# Tuning a nanobody against a host attachment protein

Our target is the host attachment protein from Paracoccaceae.

Target sequence: MVREGMKTRRNMILVAAERDLRLLVADGSDEPIKELRHVRAADLDRAASDGLRLGRFPKLIADFVESEWRKGGYDRLTLVAGAQMLRDMRQELPDRLRDRIAAVLDREMIDRPLRDIAGQLRAVHAI

Starting nanobody: DVQLQASGGGSVQAGGSLRLSCVASQNTISDYILGWYRQVPGSQRERVALILFSRLYYAGSVEGRFTISRDNAKNSIYLQMNNLKPEDSAVYYCRAYHNGAYWGQGTQVTVSS

Backbone model:
Amino acid sequence: MVREGMKTRRNMILVAAERDLRLLVADGSDEPIKELRHVRAADLDRAASDGLRLGRFPKLIADFVESEWRKGGYDRLTLVAGAQMLRDMRQELPDRLRDRIAAVLDREMIDRPLRDIAGQLRAVHAI
Amino acid sequence: DVQLQASGGGSVQAGGSLRLSCVASQNTISDYILGWYRQVPGSQRERVALILFSRLYYAGSVEGRFTISRDNAKNSIYLQMNNLKPEDSAVYYCRAYHNGAYWGQGTQVTVSS
């Protein structure tokens, strides 16, 4: 393995539902994917019930992706969501991140175990 | 469980400033939903400020005067309170939402006329 000059090839995988978000990563390690973040509907609902106006969820997702992307090490983005959420997320993402979308899986998988998500992503050659 | 420790309260004259700190022990806070609340005796706690991802939210009564921020490396959030008014006197609490909701211990802020 080349240690110096090694190119990072991390795939940011975003699994979204109407009010849930999971951030996963595929980085070439022994595990096919790892879950880094899970923002749950219950936590968002609790924050919103305190009188916050959270805005549209796809916009919140786009802001989250941009913030996580700036942490570095990612070269592509994979989206997993139902058709309407995919459309909405694409509209909200800035052009430079939209250009990094390498794969899309039009499927509701927010409640699925990581193994199932990995299997589906592998089946479509996203990982 | 998330453990939160708030500090930085004190007494100040109206128009003054204070900076509150809240340290989360044992965990990385980068993906938490984090906020500051305050409570005047006899009232319910009210939200003052909140961080959600890269977005900041403020109560109307403090907007333009208070600033919430965080330092992920120190597992800390802050509330910079400028142009303080007697109406800002309260016990201030930090709160985290991460698979549940958690409160820190409060810190007293007292603003004299």

Every structure and every effect on binding described here is a computed prediction, not a laboratory measurement.

## The CDR loops and their neighbours on the target

We begin with three mutations in the binder: proline in place of Phe53, leucine in place of Arg55 and phenylalanine in place of Tyr97. Phe53 rests in a hydrophobic patch of target Leu21, Val39, Leu60 and Phe64. Arg55 touches target Leu60 and forms a salt bridge with Asp63. Tyr97 lies along target Asp43, Arg46 and Ala47 and hydrogen-bonds to Asp50.

Versus the starting design, this variant is predicted to bind about equally well, so the start remains our incumbent, the best design so far. The binder docks differently, however: Pro53 grazes target Arg46, Leu55 meets target Phe64, and Phe97 covers target Asp50, Gly51 and Leu52. The tie therefore says little about what the original arrangement tolerates.

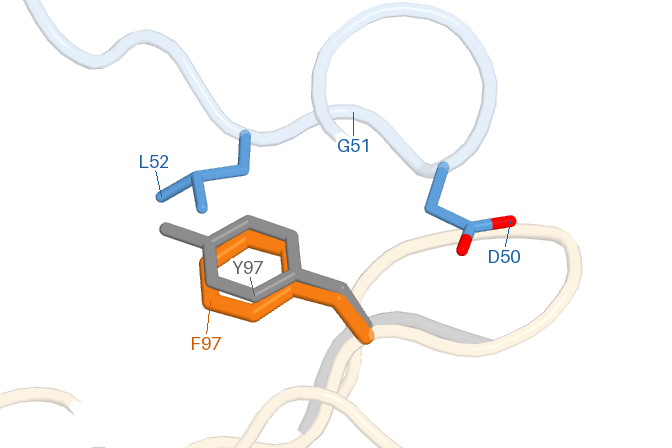
Phenylalanine (orange) in place of Tyr97 (gray, overlaid on the new pose), with target Asp50, Gly51 and Leu52 in blue. Each close-up shows one of several predicted models, with close polar atoms joined by dashes; the text follows the consensus of the predictions, so the two can differ.

Now take asparagine in place of Tyr97, removing the ring that reaches target Asp50. Applied to this binder, the mutation is predicted to be detrimental. No reliable docking emerges, perhaps because asparagine is too short to both cover the helix and reach the aspartate.

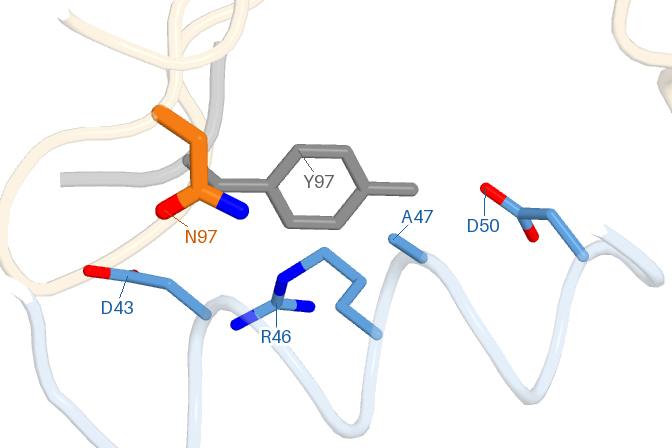
Asparagine in place of Tyr97, beside target Asp43, Arg46, Ala47 and Asp50.

Next come asparagine in place of Asp31, threonine in place of Ile33 and leucine in place of Gly100. Asp31 leans on target Arg37, Ile33 touches target Asp43 and Leu44, and the Gly100 backbone hydrogen-bonds to that same Asp43. Were the binder to take on all three, the expected result would be weaker binding. The complex is uncertain, and we cannot single out one mutation.

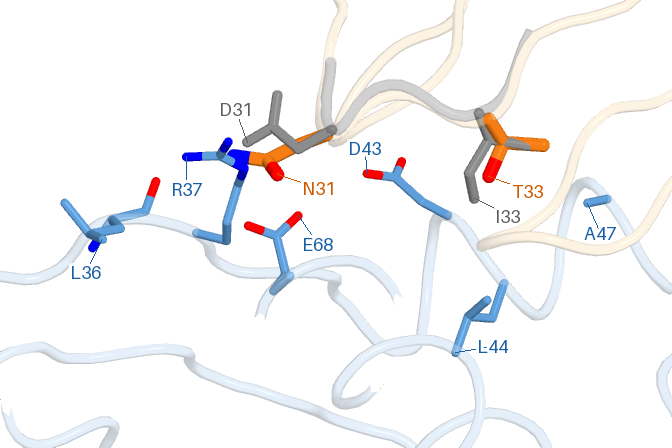
Asparagine in place of Asp31 and threonine in place of Ile33, overlaid on the earlier pose near target Arg37, Asp43 and Leu44.

Consider isoleucine in place of Leu50, which sits against target Leu52. If this goes ahead, the incumbent is predicted to remain the better binder. The variant cannot be placed with confidence. Since the two side chains are isomers, shape is the likely issue: isoleucine branches closer to the backbone.

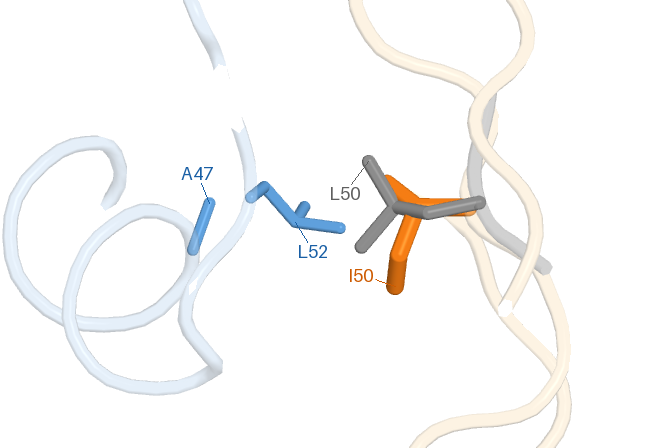
Isoleucine in place of Leu50, near target Ala47 and Leu52.

What about asparagine in place of Arg55, the partner of target Leu60 and Asp63? Introduce it and you get essentially no shift in predicted binding, so the incumbent stays. Asn55 still touches Leu60, but the salt bridge goes. Binder Tyr37 also loses its hydrogen bond to target Asp50, and binder Leu52 leaves target Leu44. The salt bridge apparently contributes little overall.

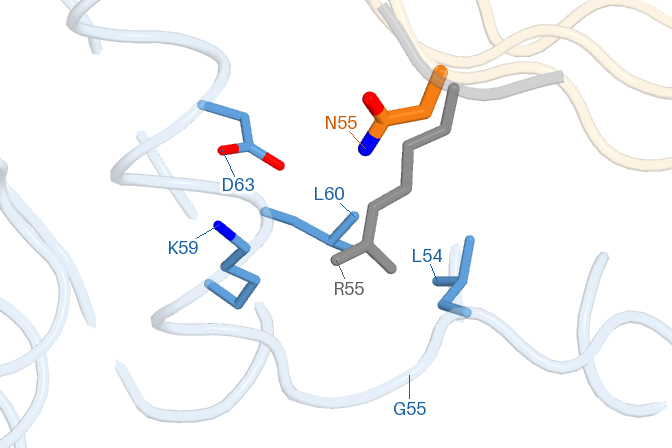
Asparagine in place of Arg55, near target Leu54, Leu60 and Asp63.

Another variant has lysine in place of Ile33, leucine in place of Tyr57 and valine in place of Arg95. Ile33 contacts target Asp43 and Leu44, Tyr57 rests on target Leu52, and Arg95 brushes target Arg46 and Asp50. Versus the incumbent, it is modelled to bind worse, with no dependable geometry. A charge at hydrophobic position 33 could be costly, though the other mutations may matter too.

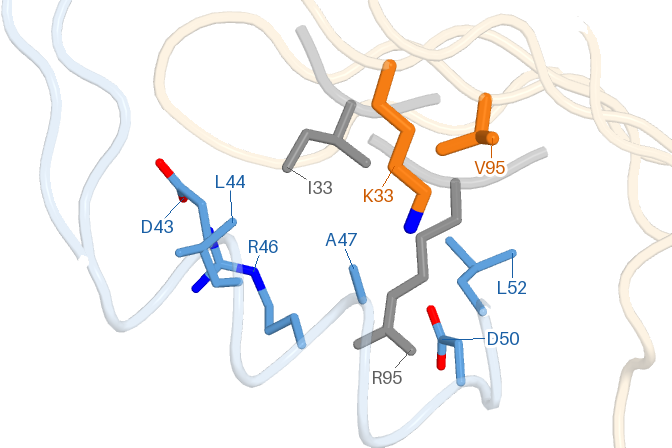
Lysine in place of Ile33 and valine in place of Arg95, near target Asp43, Leu44, Arg46 and Asp50.

Here is serine in place of Phe53, the ring in the target's hydrophobic patch. In this binder, the mutation is predicted to harm binding. No convincing complex results; presumably a small polar side chain leaves the patch uncovered.

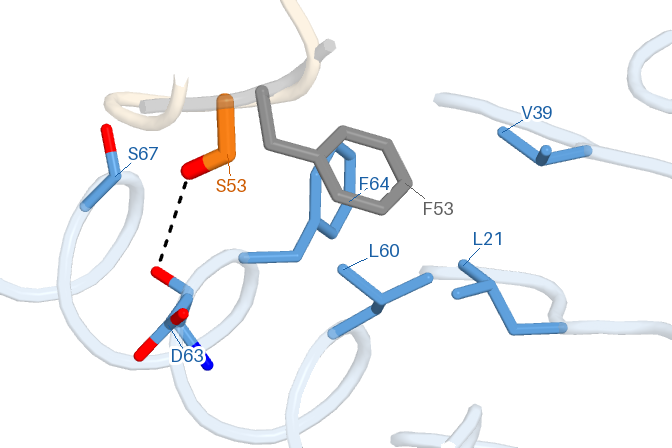
Serine in place of Phe53, facing target Leu21, Val39, Leu60 and Phe64.

Now combine glutamine in place of Ser30, glycine in place of Asp31 and lysine in place of Tyr97. Ser30 skims target Arg37, Asp31 presses against it, and Tyr97 bonds to target Asp50. Were the binder to adopt these, we would expect a loss in binding. Its placement is unresolved. Losing the tyrosine ring might suffice, but the effects cannot be separated.

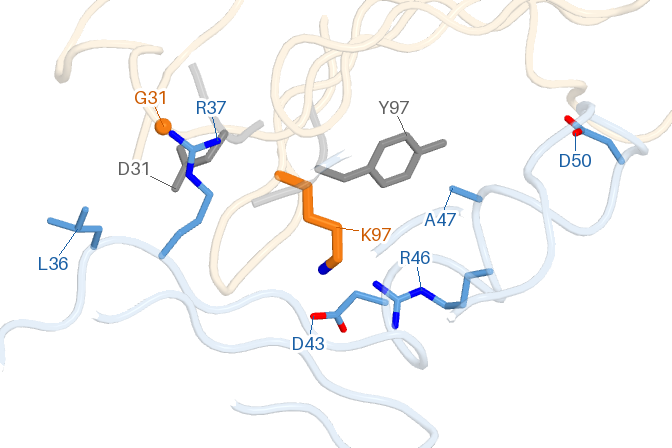
Lysine in place of Tyr97 and glycine in place of Asp31, near target Arg37, Asp43, Arg46 and Asp50.

Try isoleucine in place of Phe53, opposite target Leu21, Val39, Leu60 and Phe64. If this goes ahead, the incumbent is expected to be the better binder. Docking is again unreliable, suggesting that, with its neighbours unchanged, this position needs the ring's size or shape as well as its hydrophobicity.

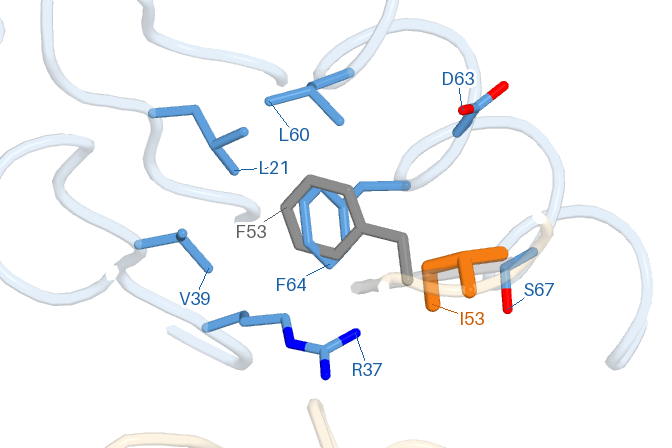
Isoleucine in place of Phe53, facing target Leu21, Val39, Leu60 and Phe64.

The next variant carries aspartate in place of Thr28, aspartate in place of Ser30 and methionine in place of Asn99. Thr28 has no consistent partner, Ser30 just reaches target Arg37, and Asn99 touches target Arg40 while its backbone bonds to Asp43. Introduce these and you get a predicted improvement in binding. This becomes the incumbent.

Asp30 now forms salt bridges with target Arg37 and Lys71, Asp28 grazes Arg37, and Met99 keeps the asparagine's contacts. Meanwhile, binder Arg47 leaves target Leu52, and binder Leu52 leaves target Leu44. Matching acids to a basic patch is a plausible explanation, although no variant isolates it.

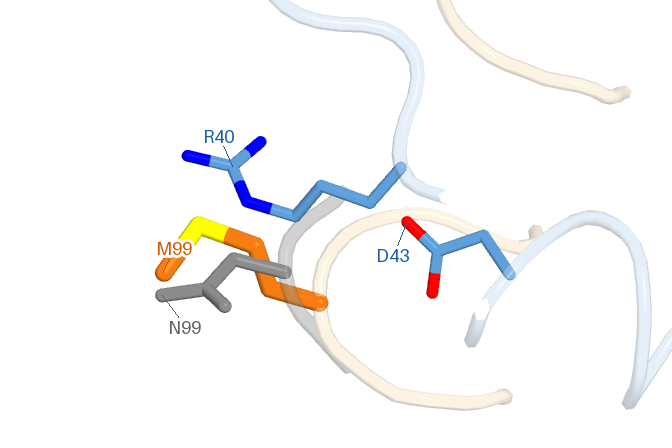
Methionine in place of Asn99, beside target Arg40 and Asp43.

## The Asp43–Asp50 stretch and the hydrophobic patch

On this background, take histidine in place of Tyr97, which lies on target Arg46, Ala47 and Asp50 and hydrogen-bonds to the last. Versus the incumbent, it is predicted to bind far worse. No trustworthy complex appears. Histidine is aromatic, but its smaller ring probably cannot match tyrosine's coverage and reach.

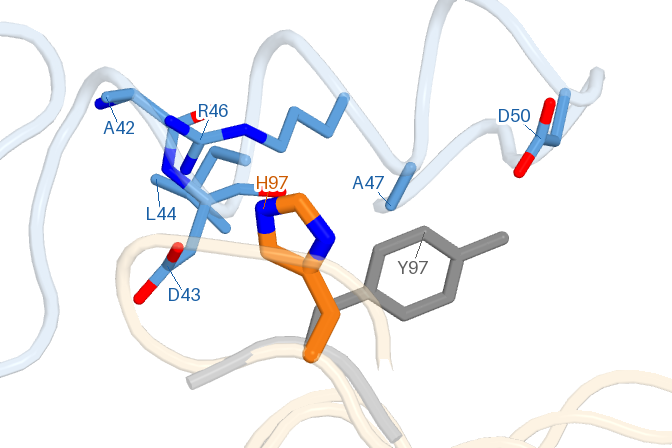
Histidine in place of Tyr97, overlaid on the earlier pose near target Arg46, Ala47 and Asp50.

Then we have leucine in place of Asp31, arginine in place of binder Leu52 and alanine in place of Gly100. Asp31 touches target Arg37 and bonds to the His38 backbone, Leu52 meets target Leu54, and Gly100 bonds to target Asp43. Applied together, they are predicted to be strongly detrimental, and the binding mode is unclear. Burying arginine among hydrophobic residues is one possible cause among several.

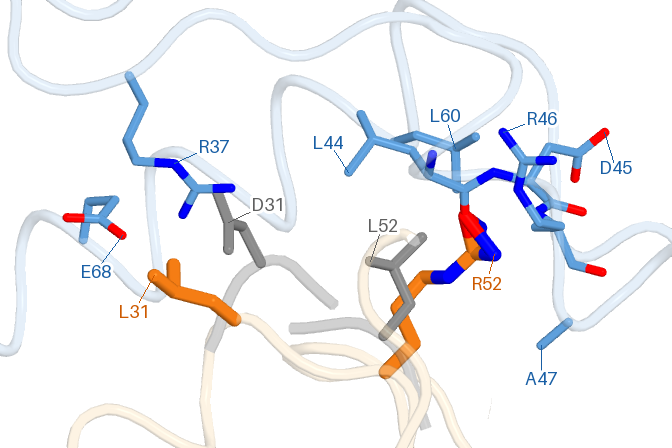
Arginine in place of binder Leu52 and leucine in place of Asp31, near target Arg37, Leu44 and Leu60.

How about valine in place of Phe53, currently against target Val39 and Phe64? Were the binder to take it on, the result would be a large computed loss of binding. There is no credible docking to inspect, but like serine and isoleucine, valine probably fills too little of the patch.

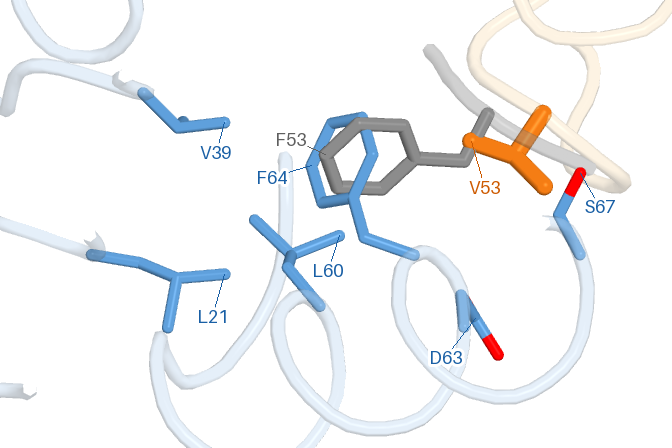
Valine in place of Phe53, facing target Leu21, Val39, Leu60 and Phe64.

## CDR2 and the target's Gly51–Leu54 loop

We turn to alanine in place of Arg55, which still touches target Leu60 and pairs with Asp63. If this goes ahead, the incumbent is predicted to be outperformed, so alanine is carried forward. Ala55 only brushes Leu60, and the contacts do not explain the gain. Together with the earlier asparagine, it suggests that this salt bridge is dispensable.

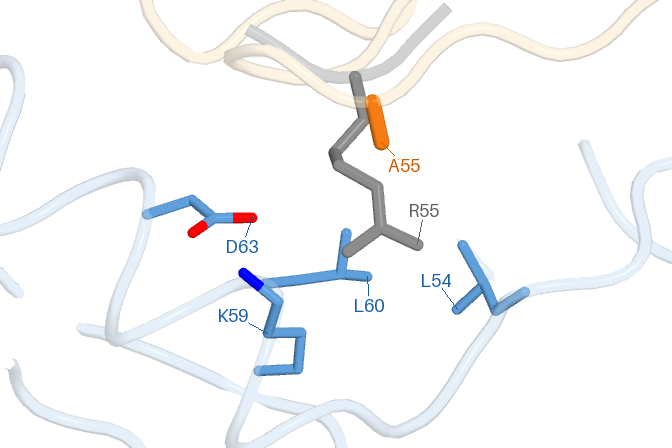
Alanine in place of Arg55, near target Leu54, Lys59, Leu60 and Asp63.

Nearby, consider asparagine in place of Tyr57, whose ring covers target Leu52 and Leu54. Introduce it and you get better predicted binding, and a new incumbent. Asn57 keeps the Leu52 contact and hydrogen-bonds to the backbone of target Gly51.

Elsewhere, binder Ile33 reaches target Leu52. Framework Tyr37 bonds to target Asp50 and framework Arg47 to its backbone, although binder Tyr97 no longer presses against it. A shorter polar side chain may let the target's loop settle closer.

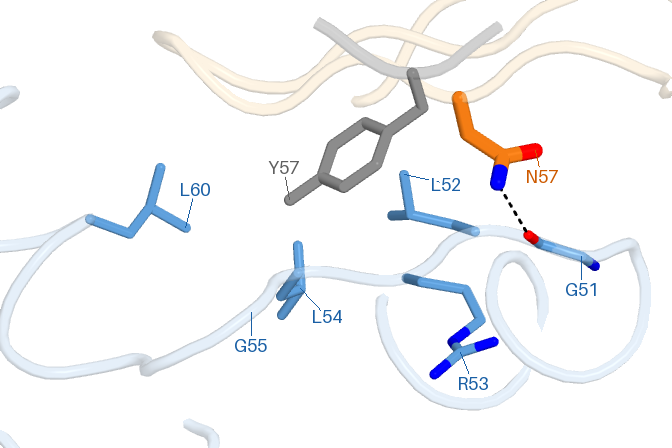
Asparagine in place of Tyr57, beside target Gly51, Leu52, Arg53 and Leu54.

## Across CDR3 and CDR2

Now put leucine in place of His98, which only lightly contacts target His38, Arg40 and Asp43. Versus the incumbent, this is modelled to bind far worse. Leu98 settles on target Val39, and CDR1 rearranges its contacts. Binder Asp31 gains a salt bridge to target Arg37 but loses its bond to the His38 backbone, while binder Asp30 stops leaning on Arg37 and moves away from target Glu68. The histidine may help position the loops, though these mixed changes hardly explain so large a drop.

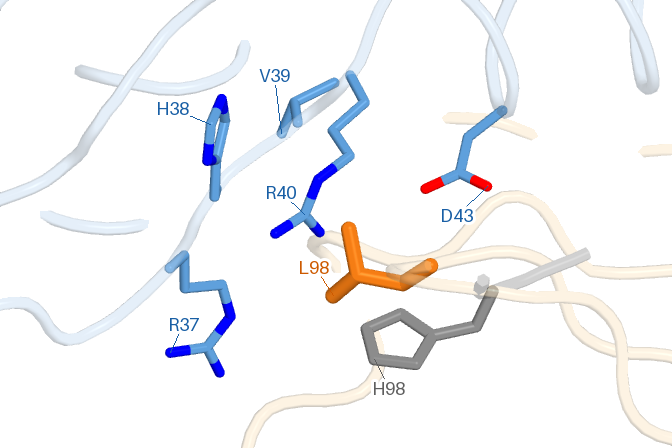
Leucine in place of His98, near target His38, Val39, Arg40 and Asp43.

Next is serine in place of Gly100, whose backbone bonds to target Asp43. Applied to this binder, it is predicted to be highly detrimental. Ser100 makes no lasting contact. Binder Asp28 gains salt bridges to target Arg37 and Lys71, but Asp30 loses Arg37 and Asp31 loses its bond to target His38. Glycine may permit a backbone shape or close approach that a side chain obstructs.

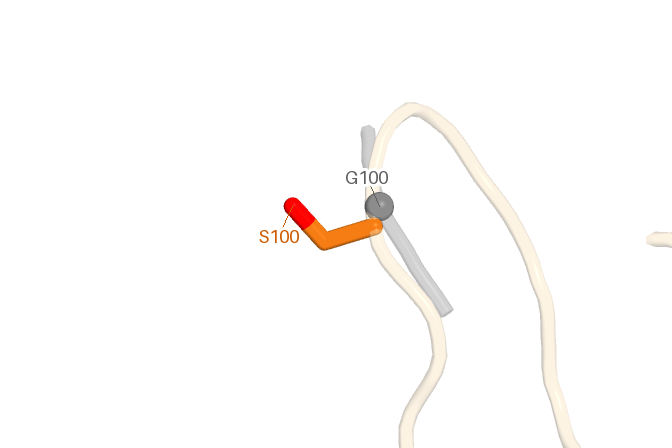
Serine in place of Gly100, with the earlier binder overlaid on the new pose and no target residue close enough to draw.

Back in CDR2, take phenylalanine in place of Leu52, isoleucine in place of Phe53 and serine in place of Ala55. Binder Leu52 touches target Val39 and Leu60, Phe53 fills the hydrophobic patch, and Ala55 now meets target Leu54. Were the binder to take these on, predicted binding would be about unchanged, so the incumbent stays.

Phe52 contacts target Leu44, Ala47, Leu52 and Leu54, Ile53 contacts target Leu60, Asp63 and Phe64, and Ser55 bonds to the backbone of target Arg53. In CDR1, Asp28 gains salt bridges while Asp30 and Asp31 lose contacts. Isoleucine alone fares worse in the starting design, so the neighbouring ring may compensate, but Ser55 and the changed background could also contribute.

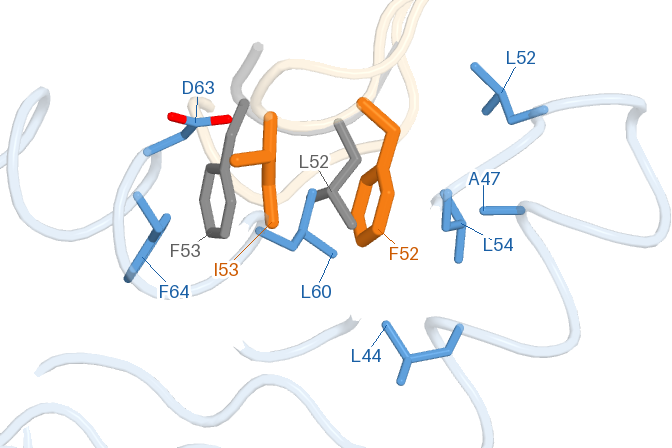
Phenylalanine in place of binder Leu52 and isoleucine in place of Phe53, among target Leu44, Leu52, Leu54, Leu60 and Phe64.

## The whole interface

The best design carries Asp28, Asp30, Ala55, Asn57 and Met99. It is predicted to bind far better than the start, with a confidently modelled interface.

Final sequence: DVQLQASGGGSVQAGGSLRLSCVASQNDIDDYILGWYRQVPGSQRERVALILFSALNYAGSVEGRFTISRDNAKNSIYLQMNNLKPEDSAVYYCRAYHMGAYWGQGTQVTVSS

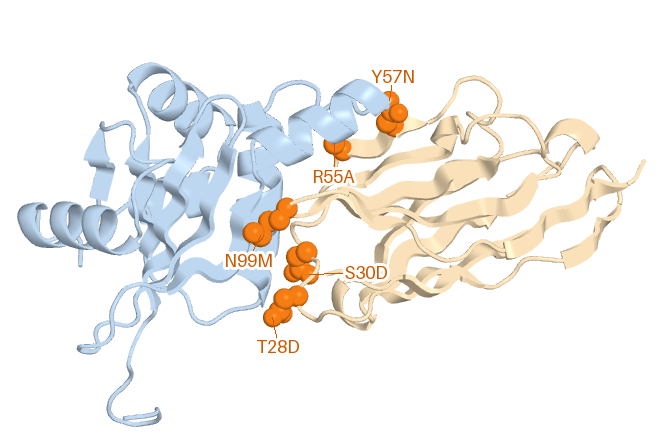
The final complex, with the target pale blue, the binder pale orange and side chains that differ from the start as orange spheres.

So what does this target want? The predictions favor aromatic anchors: binder Phe53 on target Leu21, Val39, Leu60 and Phe64, and binder Tyr97 along the helix bearing Asp50. Binder Ile33, Leu50 and Leu52 supply hydrophobic support, while Tyr37, Arg47 and Arg95 give target Asp50 polar partners.

Around that core, they favor an acidic CDR1 facing target Arg37 and Lys71, a feature that arrives together with Met99. They also favor a small alanine at binder position 55, and an asparagine at 57 that can bond to the target's backbone. In CDR3, they favor keeping His98, despite its light contacts, and Gly100, whose backbone joins that of Met99 in holding target Asp43.

The predictions argue against shrinking either anchor on its own, moving the branch point of binder Leu50 or adding a side chain at position 100. More tentatively, since the evidence comes from combined mutations, they disfavor positive charges at binder positions 33 and 52.